# Editing an antibody Fv against DNA polymerase III subunit chi

The starting design is an antibody Fv, a paired heavy and light variable domain, with no reliably modelled position on its target, DNA polymerase III subunit chi from Pseudomonadota. All structures and effects described here come from computation, and none has been measured in the laboratory.

Target sequence: MTQVDFYILDDKARINRYSLACRLTEKIYHQGRRVFIHTVSADEARHMERLLWTFRQGSFIPHGLLGSADATTTPVIIGSSGDAGEEQDVLINLAPEVPNFFSRFSRVAELIDREPEVKRSGRERFRFYRNRGYPMNTHNIDL

Starting design: VH: EVQLLESGGGLVQPGGSLRLSCAASGLTRSDDDMTWVRQAPGKGLEWVSGILEAFRDKYYADSVKGRFTISRDNSKNTLYLQMNSLRAEDTAVYYCAKIEVSKTSIDYWGQGTLVTVSS VL: DIQMTQSPSSLSASVGDRVTITCRSSQGIDNKLAWYQQKPEKAPQSLIYANKKLQSGVPSRFSGSGSGTDFTLTISNLQPEDFATYYCQQAYGDPYTFGGGTKVEIK

Predicted starting complex, target first:
Amino acid sequence: MTQVDFYILDDKARINRYSLACRLTEKIYHQGRRVFIHTVSADEARHMERLLWTFRQGSFIPHGLLGSADATTTPVIIGSSGDAGEEQDVLINLAPEVPNFFSRFSRVAELIDREPEVKRSGRERFRFYRNRGYPMNTHNIDL
Amino acid sequence: EVQLLESGGGLVQPGGSLRLSCAASGLTRSDDDMTWVRQAPGKGLEWVSGILEAFRDKYYADSVKGRFTISRDNSKNTLYLQMNSLRAEDTAVYYCAKIEVSKTSIDYWGQGTLVTVSS
Amino acid sequence: DIQMTQSPSSLSASVGDRVTITCRSSQGIDNKLAWYQQKPEKAPQSLIYANKKLQSGVPSRFSGSGSGTDFTLTISNLQPEDFATYYCQQAYGDPYTFGGGTKVEIK
């Protein structure tokens, strides 16, 4: 059953949910796992693709966009549609709604920063998982 | 095992204030919700206030909104209820309670602390 | 807030009877309904969670049923220790709210 982890940035944190996504992706990648990053738009997907190259000096994480990347050699896939290809390991959700394919994944990471609309939609996603009985953990982050 | 111990109840005049404490021990998770539930003599259970721990949102019943303030000191595993502008209808046993997120139900109750508001 | 309407407020029954207690929510709450038993001068105890799941140690004569907004607690073959007050509670929306209670008394 899908494990749901909420990562909620403290109001005083100096990073946003996109930077957090990069850090979490790096950690998961070094554990030998696959990551699918779900974004609300193609523009956000391209932003994440670029940010993964530049967020940390000396970091190199093989990644690419869904449909462009060869999944057999690319452990981090970024998408913005209602489709996750064949990915089913770790989902990082940056979209305001829970994607309809979330339950195929072993783990879902929900990322929330201090932006009021992100918090509002994040509360709705939290209620969604809780009301359906998914196992949940919460991580309050003060980076 | 989880244990919840309330304190701070007592006799107070209308318009007065009290601060209730709930000391929690044996918690295995830091993200379970904490809440206050009260029961007036001979009456039913009434939800008073709670903290949605994931977002640290604080919620209040309409009957206490603006008068009561819930807070939590995570370093001491202690839940507080600051009760101001007390009224006779606030007279009740106040229970501290823990809600298990995965079951969405209260799994542990304290023994309660009595608050009496009278002249 | 989601309002929980519980009925009856009290009932009288004999040992061996089958009793039912109803609970209605002001909106749909999926299966996020709990039932509690409270004996005099004691804190409540969890009886049923997720509408139909018995807490550990709860006898099988207790059962939950219903869906949507209408829920029922049934006690089959009422025993002397079952004379108590019963409360429903929704855990779908914030804040969590209780029904008004049903006192089950010996006839």

Antibody residues carry H: (heavy) or L: (light) and are numbered sequentially along each chain; unprefixed residues belong to the target. Each design is compared with the parent, the best design up to that point.

## CDR-H1 and CDR-L1

What does H:Arg29Ser do in CDR-H1, where the arginine has no dependable contacts to assign?

Prediction: Affinity is lower, and the edit is dropped. Placement remains uncertain. Later models show this arginine hydrogen bonding to Asn137, which the much shorter serine may be unable to reach.

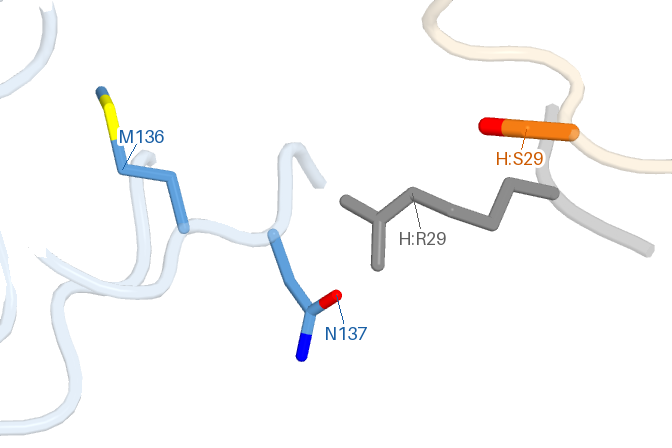
H:Arg29Ser near Met136 and Asn137, with the old side chain in gray, the new one in orange and target residues in blue. Here and below, any dashes link polar atoms that lie close in one sampled model; the description keeps to bonds found in a majority of the models.

How does L:Asn31Gly fare in CDR-L1, with the asparagine's partners also unknown?

Prediction: This design has lower predicted affinity and still no settled pose. Glycine removes a polar side chain and may loosen the loop.

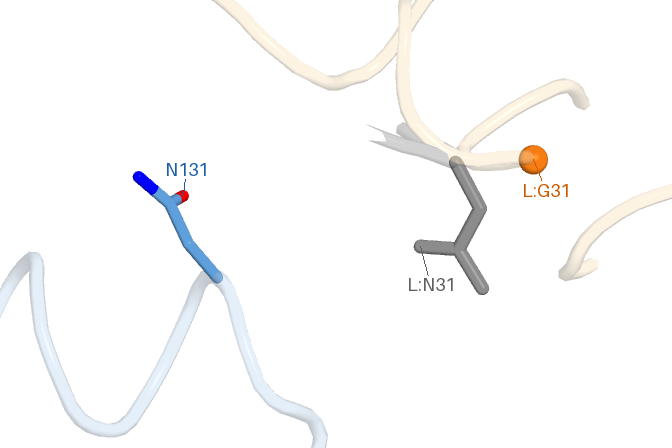
L:Asn31Gly beside Asn131.

What about L:Asn31Lys, a long, positive side chain at the same position?

Prediction: Again the predicted affinity is lower and the pose unresolved. Since neither glycine nor lysine matches it, asparagine's compact, neutral amide may suit this spot, and it stays.

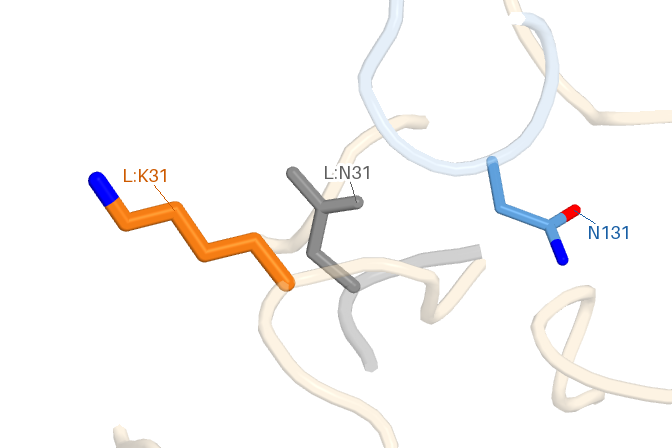
L:Asn31Lys beside Asn131.

## CDR-H3 and the light-chain loops

What follows from H:Ser102Gly in CDR-H3, where no contact can yet be given for the serine?

Prediction: Predicted affinity is higher, and this design becomes the parent. The Fv now takes a defined position, with the glycine just brushing Arg130. Losing the side chain may let the loop bend or approach the target more closely.

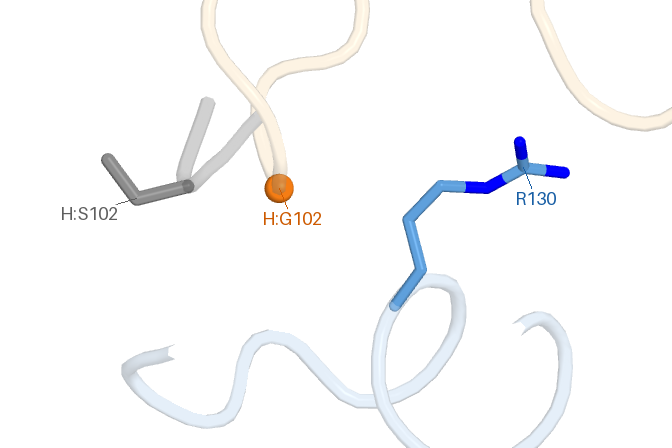
H:Ser102Gly next to Arg130.

What is the effect of L:Ala91Gly in CDR-L3, where the alanine makes no lasting contact?

Prediction: The edit gives higher predicted affinity and is carried forward. The glycine makes no lasting contact either, and H:Asp57 stops packing against Arg123, so contacts do not explain the gain. Extra backbone freedom is one possibility.

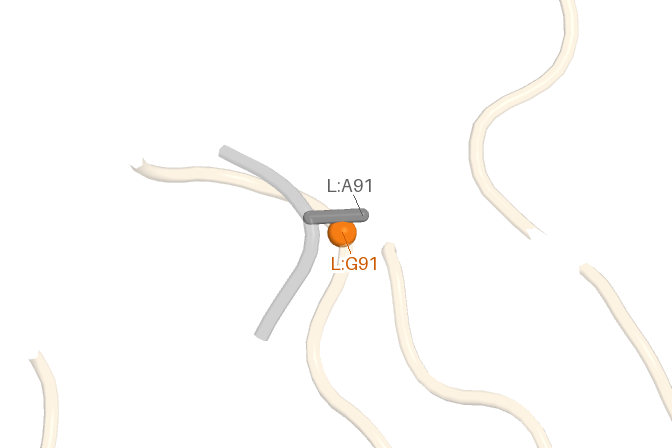
L:Ala91Gly, with no target residue near enough to draw.

How does L:Asp30Tyr compare, replacing a CDR-L1 aspartate that has no regular partner on the target?

Prediction: Predicted affinity is about the same, so the parent stands. The tyrosine finds no partner of its own, although nearby L:Lys32 gains a hydrogen bond to the Arg130 backbone. The ring seems to be tolerated without being used.

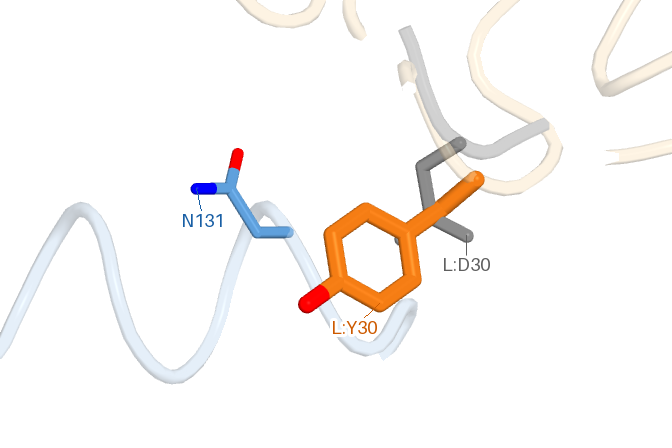
L:Asp30Tyr near Asn131.

What happens with L:Tyr96Phe in CDR-L3, where the tyrosine grazes Arg130?

Prediction: There is little change in predicted affinity, and the tyrosine is retained. Phenylalanine loses the faint contact, which suggests that neither that contact nor the hydroxyl contributes much.

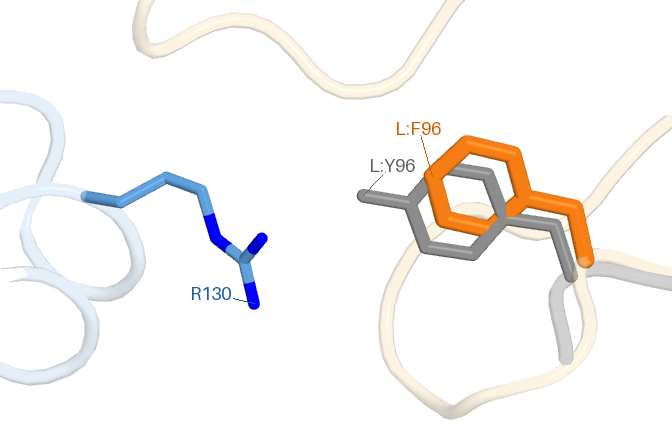
L:Tyr96Phe near Arg130.

## Around the target's helix and strands

What comes of H:Glu53Asp/H:Thr104Phe/L:Lys32Pro? In the parent, the CDR-H2 glutamate lightly touches Asn140, the CDR-H3 threonine rests against Arg130, and the CDR-L1 lysine packs on Asn131 and hydrogen bonds to its backbone.

Prediction: Predicted affinity is far lower, and the Fv no longer settles in a reliable position. Phenylalanine could crowd Arg130, or proline could distort CDR-L1, but no single edit can be blamed. All three are discarded.

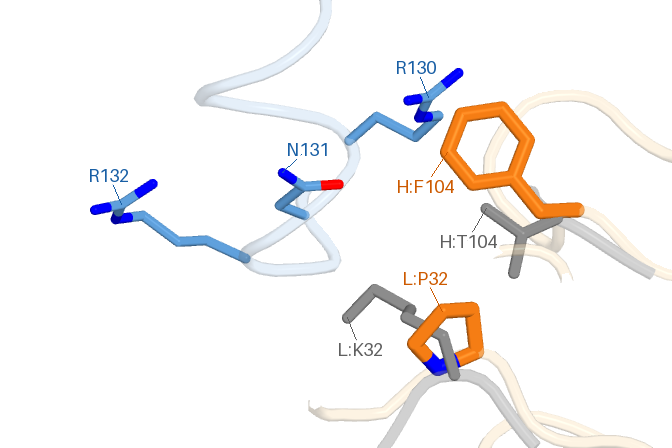
H:Thr104Phe and L:Lys32Pro laid onto the parent's pose, with Arg130, Asn131 and Arg132.

What does H:Phe55Tyr do in CDR-H2? The phenylalanine nestles among Phe6, Ile8 and Ile112 and the helix residues Gly122, Arg123 and Phe126.

Prediction: With just one added hydroxyl, predicted affinity is far lower and the defined pose is lost. This largely hydrophobic pocket probably lacks the room or the hydrogen-bond partner that a buried hydroxyl needs.

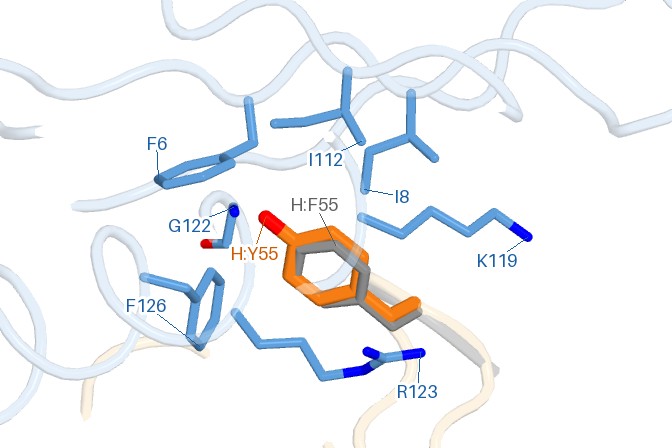
H:Phe55Tyr among Phe6, Ile8, Ile112, Gly122, Arg123 and Phe126.

How about the neighboring edit H:Arg56Gly, where the arginine makes glancing contact with Asp10 and Asn140?

Prediction: The result is much lower predicted affinity, with no dependable placement. Such light contacts hardly account for so large a loss. The arginine may offer useful charge near Asp10, or glycine may slacken the loop that holds H:Phe55.

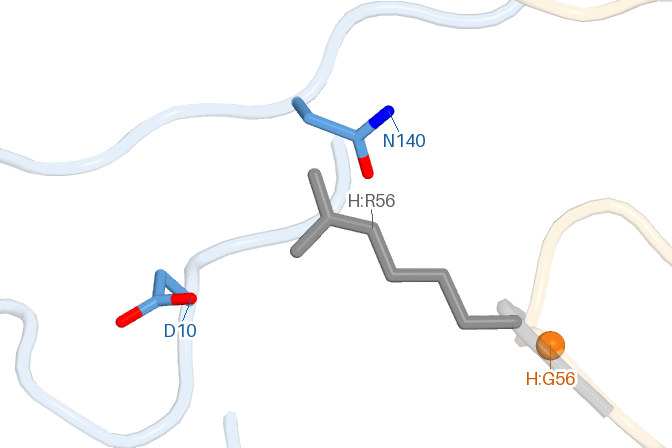
H:Arg56Gly near Asp10 and Asn140.

What is the outcome of H:Gly102Asp, at the CDR-H3 glycine that now skims Phe126, Arg130 and Met136?

Prediction: Predicted affinity is far lower and the pose becomes uncertain, even though Arg130 might seem a natural partner for an acid. Glycine outperforms both serine and aspartate here, suggesting a tight space or a backbone shape that side chains disfavor.

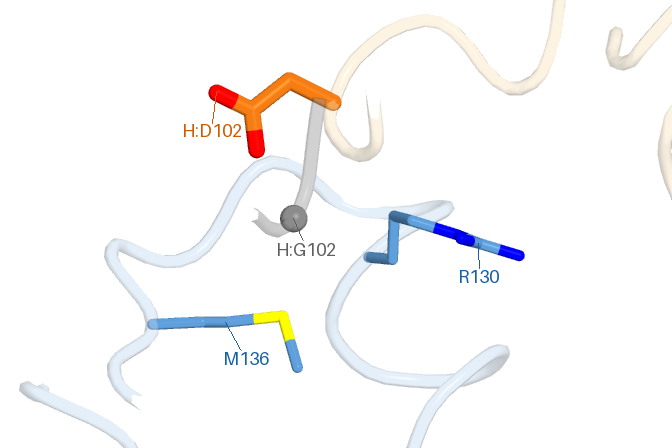
H:Gly102Asp beside Arg130 and Met136.

What does H:Val101Tyr bring to CDR-H3, where the valine packs against Phe126?

Prediction: This design has much lower predicted affinity, despite new contacts. The tyrosine packs on Phe126, Met136, Asn137 and Thr138, hydrogen bonding to the Asn137 backbone and to both backbone and side chain of Thr138. H:Asp57 also packs on Arg123, and L:Tyr92 on Asn131.

However, H:Arg29 loses its hydrogen bonds to Asn137 and the Met136 backbone, and H:Asp31 loses its bond to the Thr138 backbone. The large ring appears to displace CDR-H1 from this strand, so valine stays.

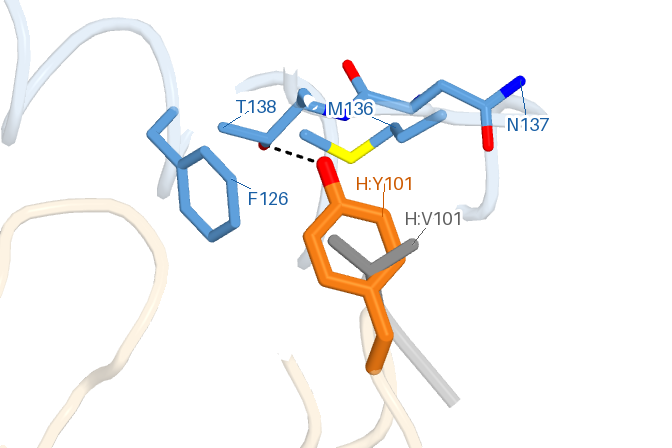
H:Val101Tyr with Phe126, Met136, Asn137 and Thr138.

How does H:Asp31Tyr/H:Phe55Glu/L:Lys32Tyr fare? The aspartate packs on Thr138 and bonds to its backbone, the phenylalanine fills the pocket by Phe126, and the lysine packs on Asn131 and bonds to its backbone.

Prediction: Predicted affinity is far lower, no clear pose remains, and the parent is kept. A charged glutamate in the hydrophobic pocket is a plausible cause, given the response to tyrosine there, but the edits were not separated.

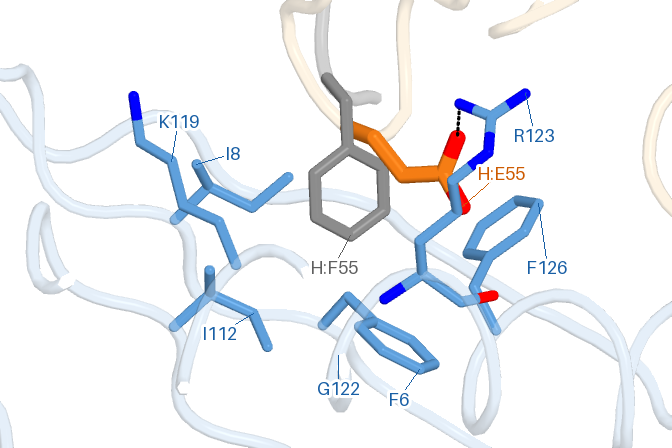
H:Phe55Glu amid Phe6, Ile8, Ile112, Gly122, Arg123 and Phe126.

## CDR-L1 and the end of the helix

What does L:Lys32Ala do on its own, removing the side chain of the lysine that packs and hydrogen bonds at Asn131?

Prediction: Higher predicted affinity makes this the new parent. Alanine has no persistent target contact, but L:Tyr92 now packs on Asn131 and H:Asp57 on Arg123. A long, positive side chain may have cost more than it gave beside Arg130 and Arg132. The earlier proline and tyrosine came with other edits, so their own effects are unknown.

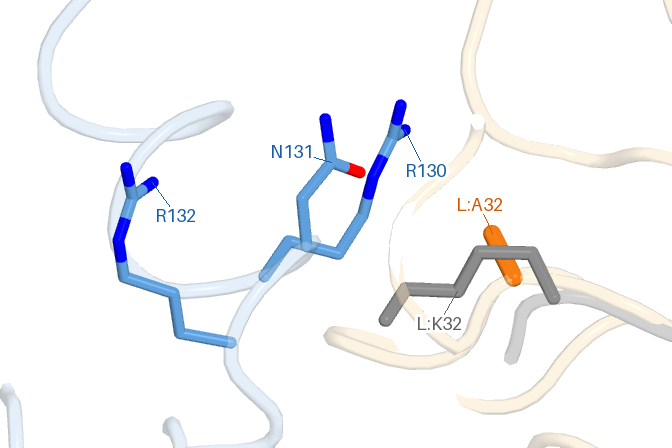
L:Lys32Ala near Arg130, Asn131 and Arg132.

What results from H:Glu53Gln/L:Ile29Leu/L:Pro95Val, in CDR-H2, CDR-L1 and CDR-L3, where none of the old residues consistently touches the target in this parent?

Prediction: Predicted affinity is higher, and all three edits are kept. Of the new residues, only the leucine reaches the target, grazing Asn131. L:Asp30 now packs on Asn131 and forms a salt bridge with Arg132, and L:Asn31 makes a backbone-to-backbone hydrogen bond with Asn131, while H:Arg56 loses a salt bridge with Asp10. CDR-L1 may sit better against the helix, but no one edit can take the credit.

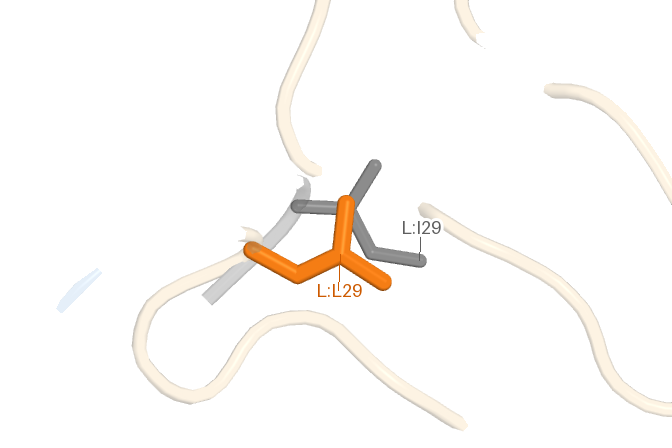
L:Ile29Leu, with no target residue close enough to show.

## The whole interface

The best design carries H:Glu53Gln/H:Ser102Gly/L:Ile29Leu/L:Lys32Ala/L:Ala91Gly/L:Pro95Val. Its predicted affinity is far higher than the starting design's, and its interface is modelled with confidence.

Final design: VH: EVQLLESGGGLVQPGGSLRLSCAASGLTRSDDDMTWVRQAPGKGLEWVSGILQAFRDKYYADSVKGRFTISRDNSKNTLYLQMNSLRAEDTAVYYCAKIEVGKTSIDYWGQGTLVTVSS VL: DIQMTQSPSSLSASVGDRVTITCRSSQGLDNALAWYQQKPEKAPQSLIYANKKLQSGVPSRFSGSGSGTDFTLTISNLQPEDFATYYCQQGYGDVYTFGGGTKVEIK

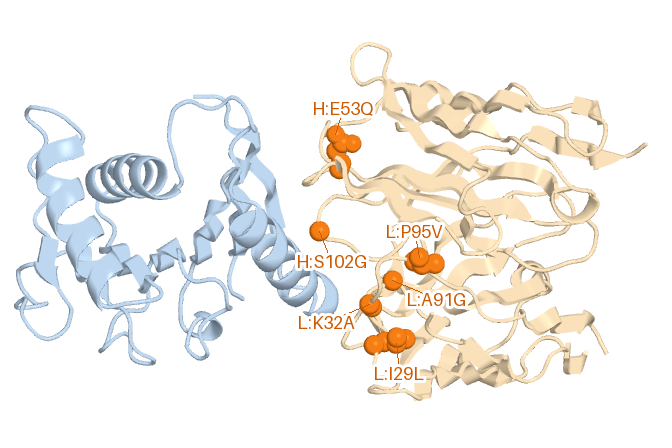
The final complex, with the target in pale blue, the binder in pale orange and side chains that differ from the start as orange spheres.

## What this target wants

The predictions favor a hydrophobic core at Phe126. H:Phe55 fits among Ile8, Gly122, Arg123 and Phe126, where a plain aromatic ring is preferred, while H:Leu52 and H:Ala54 also pack on Phe126. Along the strand, polar H:Arg29 and H:Asp31 hydrogen bond to Asn137 and Thr138, and compact H:Val101 rests on Thr138.

The helix's arginines pair with acids in the model: H:Asp57 with Arg123, L:Asp94 with Arg127 and L:Asp30 with Arg132. Arg130 instead takes hydrogen bonds from the backbone of L:Gly91, L:Tyr92 and L:Gly93, with H:Thr104 packed against it. L:Asn31 bonds to the backbone of Asn131 and Arg132.

Small residues are favored around this helix: glycine at H:102 and L:91, and alanine over lysine at L:32. The predictions argue against polar additions at H:55, serine or aspartate at H:102, a bulky ring at H:101, and giving up H:Arg29, H:Arg56 or L:Asn31.